The target was the uncharacterized protein Rv0028 from Mycobacterium tuberculosis.

Target sequence: TDANPAFDTVHPSGHILVRSCRGGYMHSVSLSEAAMETDAETLAEAILLTADVSCLKALLEVRNEIVAAGHTPSAQVPTTDDLNVAIEKLLAHQLRRRNR

Starting nanobody (VHH) binder, numbered sequentially along the chain: QVQLVESGGGLVQAGGSLRLSCAASGFISDILAMAWYRQAPGKQRELVAAILSNGKIVYADFVKGRFTISRGNAKNTVYLQMNSLSVEDTAVYYCATMLLDSPGIVGDYWGQGTQVTVSS

In silico complex, binder last:
Amino acid sequence: TDANPAFDTVHPSGHILVRSCRGGYMHSVSLSEAAMETDAETLAEAILLTADVSCLKALLEVRNEIVAAGHTPSAQVPTTDDLNVAIEKLLAHQLRRRNR
Amino acid sequence: QVQLVESGGGLVQAGGSLRLSCAASGFISDILAMAWYRQAPGKQRELVAAILSNGKIVYADFVKGRFTISRGNAKNTVYLQMNSLSVEDTAVYYCATMLLDSPGIVGDYWGQGTQVTVSS
């Protein structure tokens, strides 16, 4: 009754957390104080990459449920390969400090 | 719930090697990635290396071929072989996971880590 799963992802820096709900809808973005020291373009990229992984985790769970029910997911439902590509991009991303 | 235990740290002379180990236990289905992070005094925690569930590996630029991440026979174990160590590698090294339905160990739940100290 309290199983409302959340699909969280943290940026490699540890300063950005994105939570998505079942179905891939974004629930929240949490930023640490250190994230606010990052230039705006890099921060936006970090949030988007983190959110992509968070959303894909939620959608992959839906895919798993479809398969477990004995059905074939449509081509629009993300796969494990899609998630792995997003994880690789996120893990390769680093926050860039604003100072010179 | 997942529990991570790091080991293998210690004191080593510059140019030396260490092998770090991390074992995950508890409910560990659906591990998407396992990773090593490090944090030196006064610096932010940074990614060192990660290995994804499909076997793909990511290294931070500063690794420059000196470190190798590998997965043990059990999918819940990861190693970091660190060669050609320098003083700049001195830090506490942490193991982390990425799970399908949770972020793994993040934020306040980082464990004690394992200290790596490189002397000149």

All structures and outcomes below were computed rather than measured, and may not reflect real binding.

Our calculations indicated that Leu100Val, in the binder's CDR3, strongly disfavored complex formation. Leu100 had rested against target Lys57 and Leu60, both in a helix, whereas with valine no reliable pose was obtained. The shorter side chain may have been unable to reach this surface. The starting design remained the incumbent.

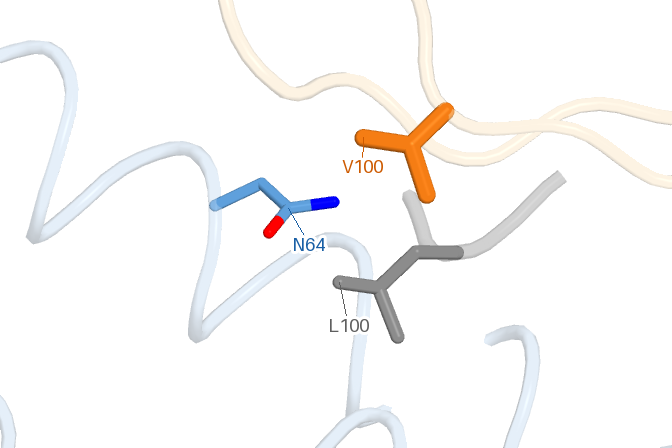
Leu100Val near target Asn64, with the old binder overlaid on the new pose (old side chain gray, new side chain orange, target residues blue). Each close-up shows one of several predicted models, with close polar atoms joined by dashes; the text counts only contacts that most of the models share.

The Lys56Tyr variant, altered in CDR2, showed much poorer predicted binding. Lys56 had lain against target Glu88 and formed a salt bridge with it, while the tyrosine variant could not be placed with confidence. Loss of the complementary positive charge was a plausible cause.

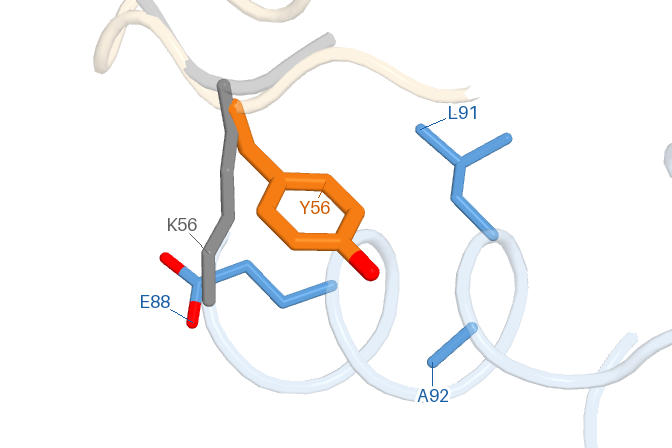
Lys56Tyr with target Glu88, Leu91 and Ala92, the old binder overlaid on the new pose.

The binder carrying Val106Gly in CDR3 outperformed the incumbent in modelled binding and replaced it. Val106 had packed against target Val10, which glycine only grazed, and binder Leu52 lost contact with target Ile87. These losses did not explain the gain, although glycine may have allowed the loop a more favorable backbone conformation.

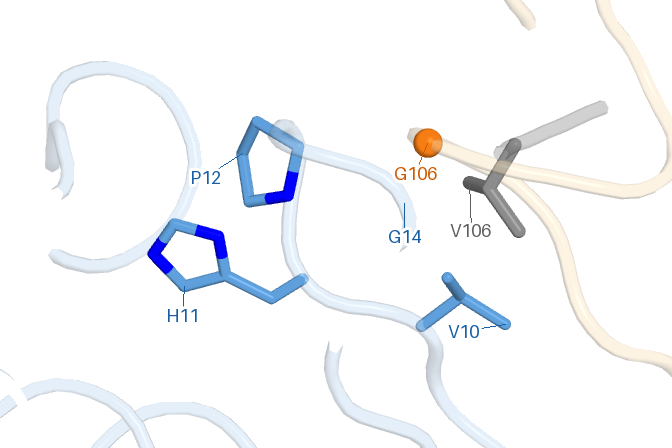
Val106Gly with target Val10, His11, Pro12 and Gly14, the old binder overlaid on the new pose.

Together, the CDR3 substitutions Leu100Ile, Pro103Arg, Gly106Ala and Gly107Arg appeared to compromise predicted binding severely. Arg103 formed a salt bridge with target Asp2 and Ala106 met target Lys57, but Ile100 and Arg107 made only glancing contacts. The pose shifted, and binder positions 32 and 100 no longer packed against target Lys57, with position 32 also losing target Ile87. No single substitution could be blamed.

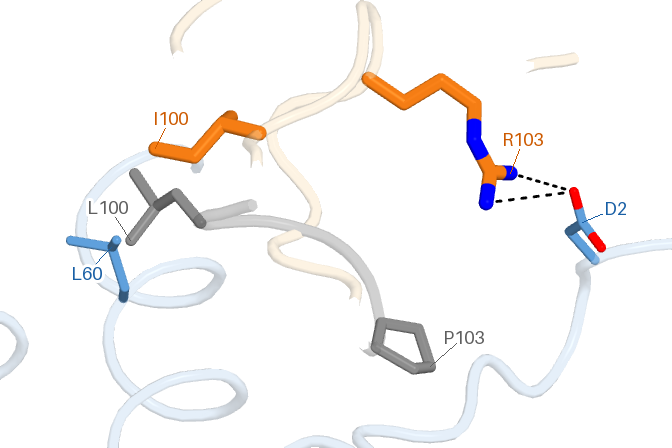
Leu100Ile and Pro103Arg with target Asp2 and Leu60, the old binder overlaid on the new pose.

Binding was computed for the variant combining Val58Ile, Asp101Leu, Ser102Arg and Ile105Ser, and the result was parity with the incumbent, which was retained. Binder Asp101 had sat near the like-charged target Glu61, whereas leucine packed against that residue and target Phe7. Ile58 kept valine's contact with target Glu88, Arg102 merely brushed target Ala6, and Ser105 had no persistent partner. Any benefit at position 101 may have been offset elsewhere.

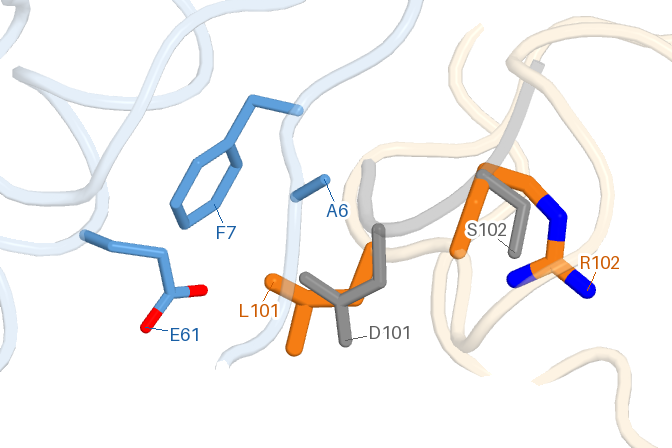
Asp101Leu and Ser102Arg with target Ala6, Phe7 and Glu61.

Our calculations indicated that Val58Ile alone was essentially neutral toward complex formation. At this CDR2 position, both side chains lay against target Glu88. CDR3 gained hydrogen bonds to target Asp8, Val10 and Arg19, but binder Lys56 lost its salt bridge and framework Leu47 left target Leu91. The incumbent was unchanged.

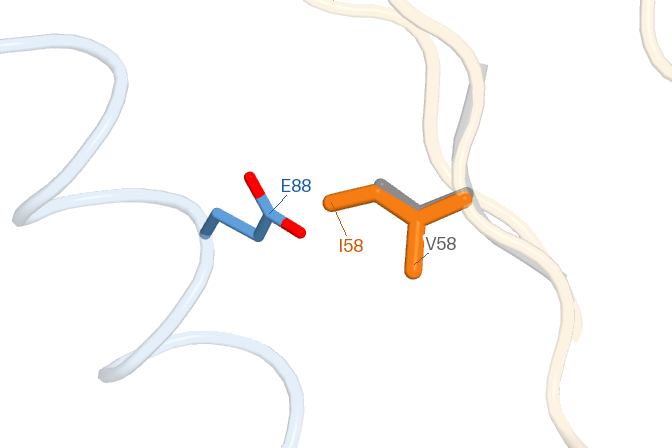
Val58Ile with target Glu88.

The variant with Asn54Tyr, Asp101Phe, Ser102Gly and Ile105Met showed about the same predicted binding as the incumbent and was not retained. Tyr54 in CDR2 reached target Thr80, Phe101 covered target Phe7 and Glu61, and Met105 met target Leu91. The Gly102 backbone hydrogen-bonded to target Lys57. These replaced marginal or repulsive contacts, but binder Lys56 ceased to pack against target Glu88, which may have cancelled the gains.

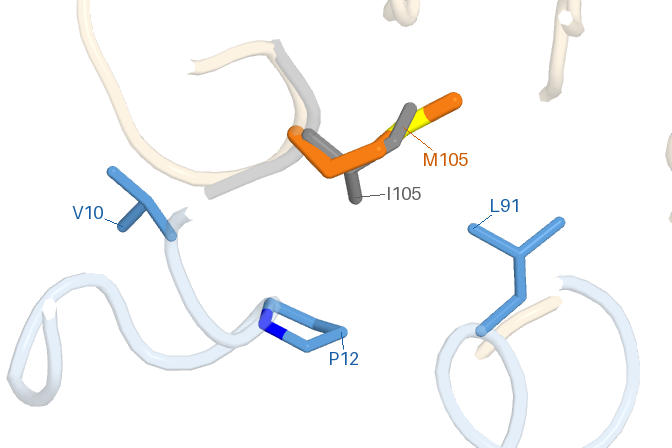
Ile105Met with target Val10, Pro12 and Leu91.

The binder carrying Leu52Ile, Ile57Thr, Val58Ile and Asp101Leu outperformed the incumbent in predicted binding, and all four substitutions were carried forward. In CDR2, position 52 extended its packing from target Asn84 to include Ile87 and Glu88, and position 58 from target Glu88 to include Leu91 and Ala92. Position 57 had no stable contact before or after. Leu101 again exchanged a like-charge approach for packing against target Phe7 and Glu61. Broader nonpolar coverage probably helped, although individual contributions were not separable.

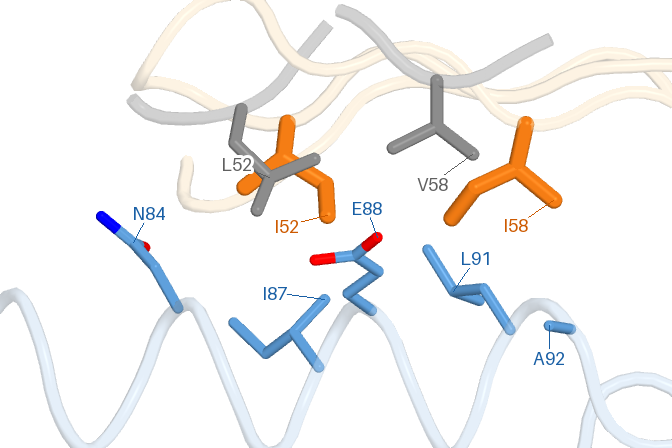
Leu52Ile and Val58Ile with target Asn84, Ile87, Glu88, Leu91 and Ala92.

In the calculations, Ser102Arg appeared to compromise binding. In the new incumbent, Ser102 sat against target Asp8 and hydrogen-bonded to its backbone, whereas arginine only skimmed target Val10 in a shifted pose. Serine had lacked this bond in the previous incumbent, which may explain why earlier combinations tolerated its replacement.

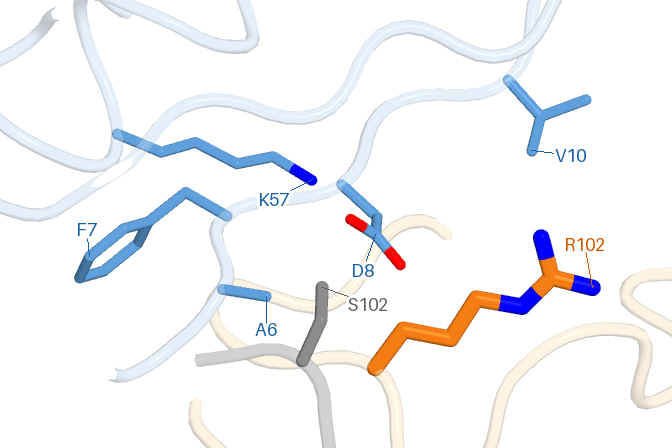
Ser102Arg with target Ala6, Phe7, Asp8, Val10 and Lys57.

Binding was modelled for the Ser102Pro variant, and the result was a loss relative to the incumbent. Proline made only faint contact with target Ala6, Asp8 and Lys57. Having neither a hydroxyl nor a backbone amide hydrogen, it could not donate a hydrogen bond to the target backbone, which likely contributed to the loss. Ser102 was kept.

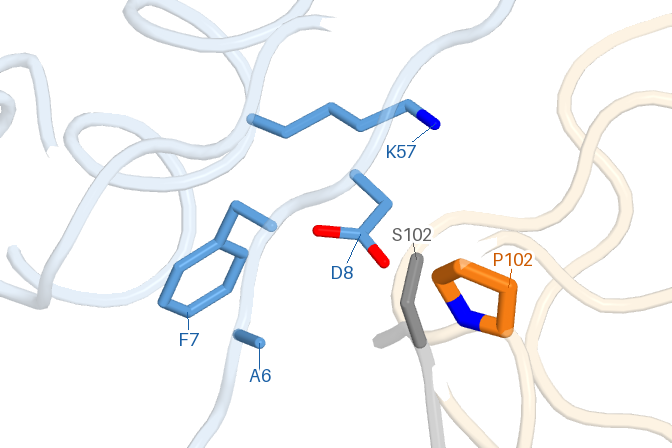
Ser102Pro with target Ala6, Phe7, Asp8 and Lys57.

Our calculations indicated that Leu99Ala in CDR3 favored complex formation, and this variant became the incumbent. Leu99 had engaged target Lys57 through a hydrogen bond from its own backbone, while alanine scarcely contacted that residue. The contacts did not account for the gain; a smaller side chain may have suited the loop's conformation.

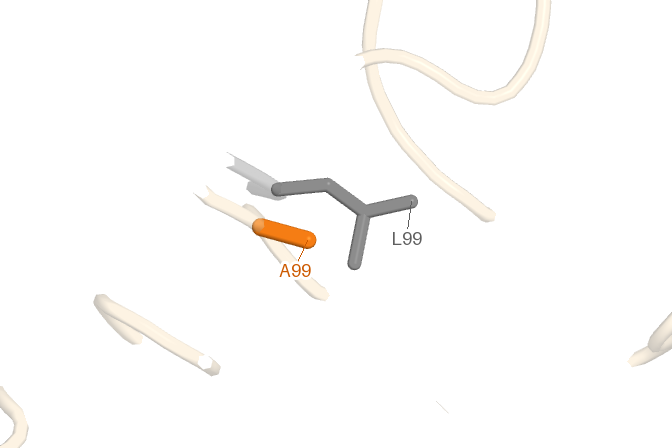
Leu99Ala, with no target residue near enough to be drawn.

The Ala99Phe variant showed much poorer predicted binding. The backbone hydrogen bond to target Lys57 returned, but binder Leu100 lost its packing against target Leu60, as did binder Ile58 against target Glu88. Together with the leucine result, this suggested that bulk at position 99 disturbed the interface indirectly.

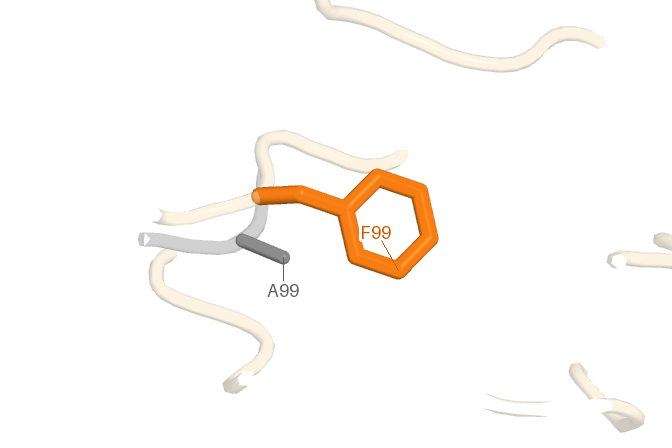
Ala99Phe, with no target residue near enough to be drawn.

The binder carrying Ile105Arg in CDR3 roughly matched the incumbent in modelled binding and was not adopted. Isoleucine had only brushed target Asp8 and Arg19. Arginine hydrogen-bonded to target Asn4 but brought its positive charge close to target Arg19, and the two effects may have balanced.

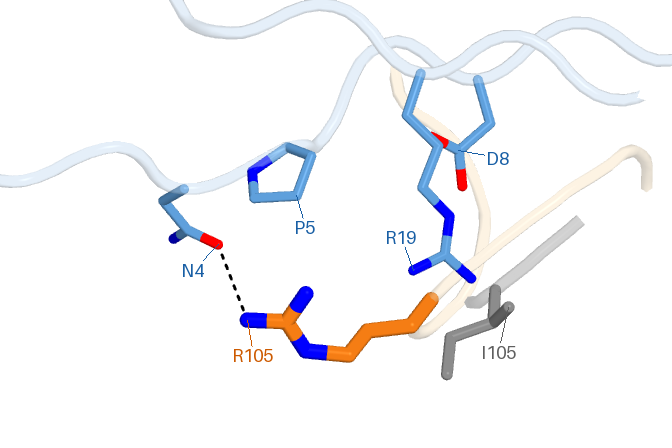
Ile105Arg with target Asn4, Pro5, Asp8 and Arg19.

In the predictions, Leu100Ile appeared to be neutral, and leucine was kept. Isoleucine preserved the packing against target Lys57 and Leu60 and added target Phe7. Because isoleucine and valine are both β-branched, the earlier loss with valine more likely reflected size than branching, although the backgrounds differed.

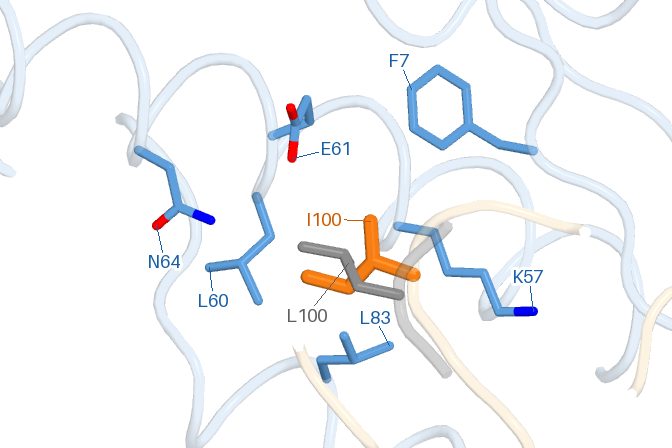
Leu100Ile with target Phe7, Lys57, Leu60 and neighboring residues.

Binding was computed for the variant combining Ser53His, Lys56Glu, Ala99Tyr and Ile105Tyr, and the result was a large loss relative to the incumbent. His53 in CDR2 lacked serine's hydrogen bond to target Asn84, and Glu56 replaced the salt bridge to target Glu88 with a like-charge pairing. Tyr99 regained the backbone bond to target Lys57, while Tyr105 remained peripheral. Both the charge reversal and the bulk at position 99 echoed earlier losses, but neither was isolated here.

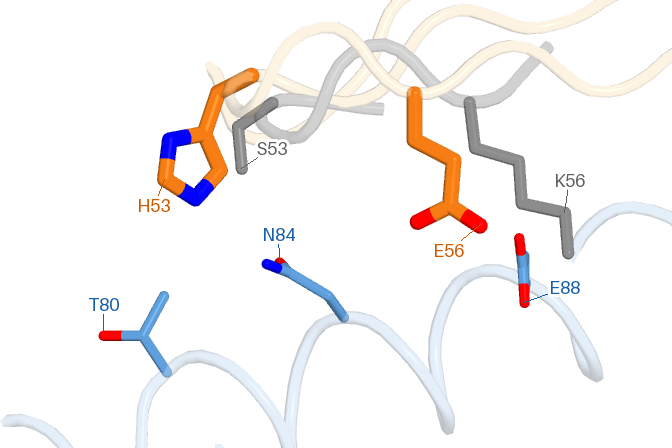
Lys56Glu and Ser53His with target Thr80, Asn84 and Glu88.

Our calculations indicated that Ile58Thr was approximately neutral toward complex formation, so the incumbent stood. Threonine kept the contact with target Leu91 but gave up those with target Glu88 and Ala92. As with Val58Ile alone, exchanging one β-branched residue for another at this position seemed to matter little.

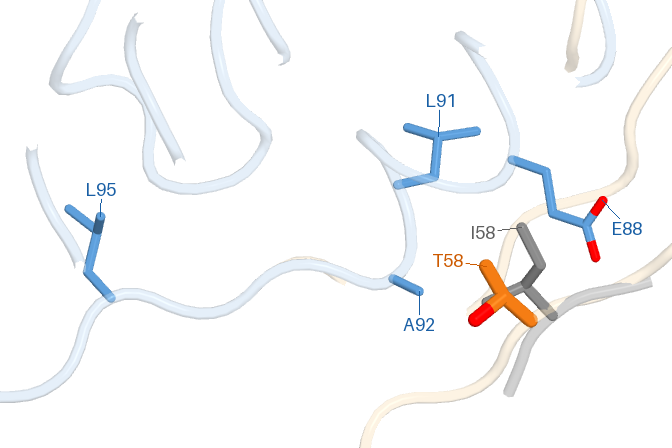
Ile58Thr with target Glu88, Leu91, Ala92 and Leu95.

The best design overall carried Leu52Ile, Ile57Thr, Val58Ile, Leu99Ala, Asp101Leu and Val106Gly. It was predicted to bind far better than the starting design, with a confidently modelled interface.

Final sequence: QVQLVESGGGLVQAGGSLRLSCAASGFISDILAMAWYRQAPGKQRELVAAIISNGKTIYADFVKGRFTISRGNAKNTVYLQMNSLSVEDTAVYYCATMALLSPGIGGDYWGQGTQVTVSS

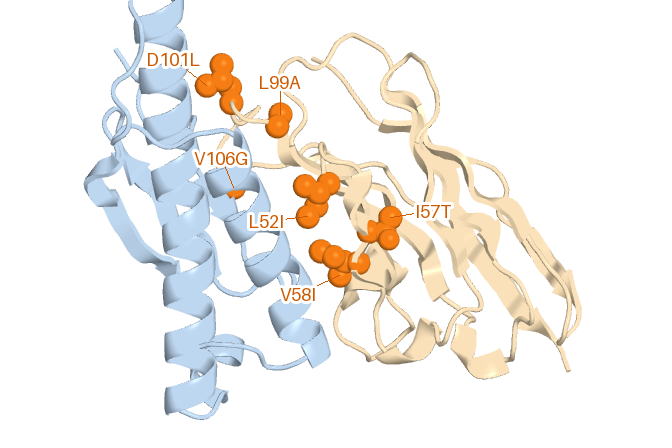
The final complex, with the target pale blue, the binder pale orange and side chains that differ from the start as orange spheres.

Overall, the predictions favored a binder that covered the helical surface of Rv0028 with nonpolar side chains. Binder Leu32 and Met98 lay against target Lys57 and Ile87, binder Ile52 against target Asn84, Ile87 and Glu88, and binder Leu47 and Ile58 against target Leu91. Leucine or isoleucine at binder position 100 suited target Lys57 and Leu60. The favored design also had leucine at position 101 beside target Phe7, although that substitution was only examined in combinations.

The preferred polar contacts were a salt bridge from binder Lys56 to target Glu88 and hydrogen bonds from binder Ser102 to the target backbone at Ala6 and Asp8. Small residues were favored at CDR3 positions 99 (alanine) and 106 (glycine), while binder positions 58 and 105 tolerated some variation. In the binder, the predictions argued against losing the positive charge at 56, bulk at 99, valine at 100, and arginine or proline in place of a hydrogen-bonded Ser102, and more tentatively against an acidic residue at 101 beside target Glu61.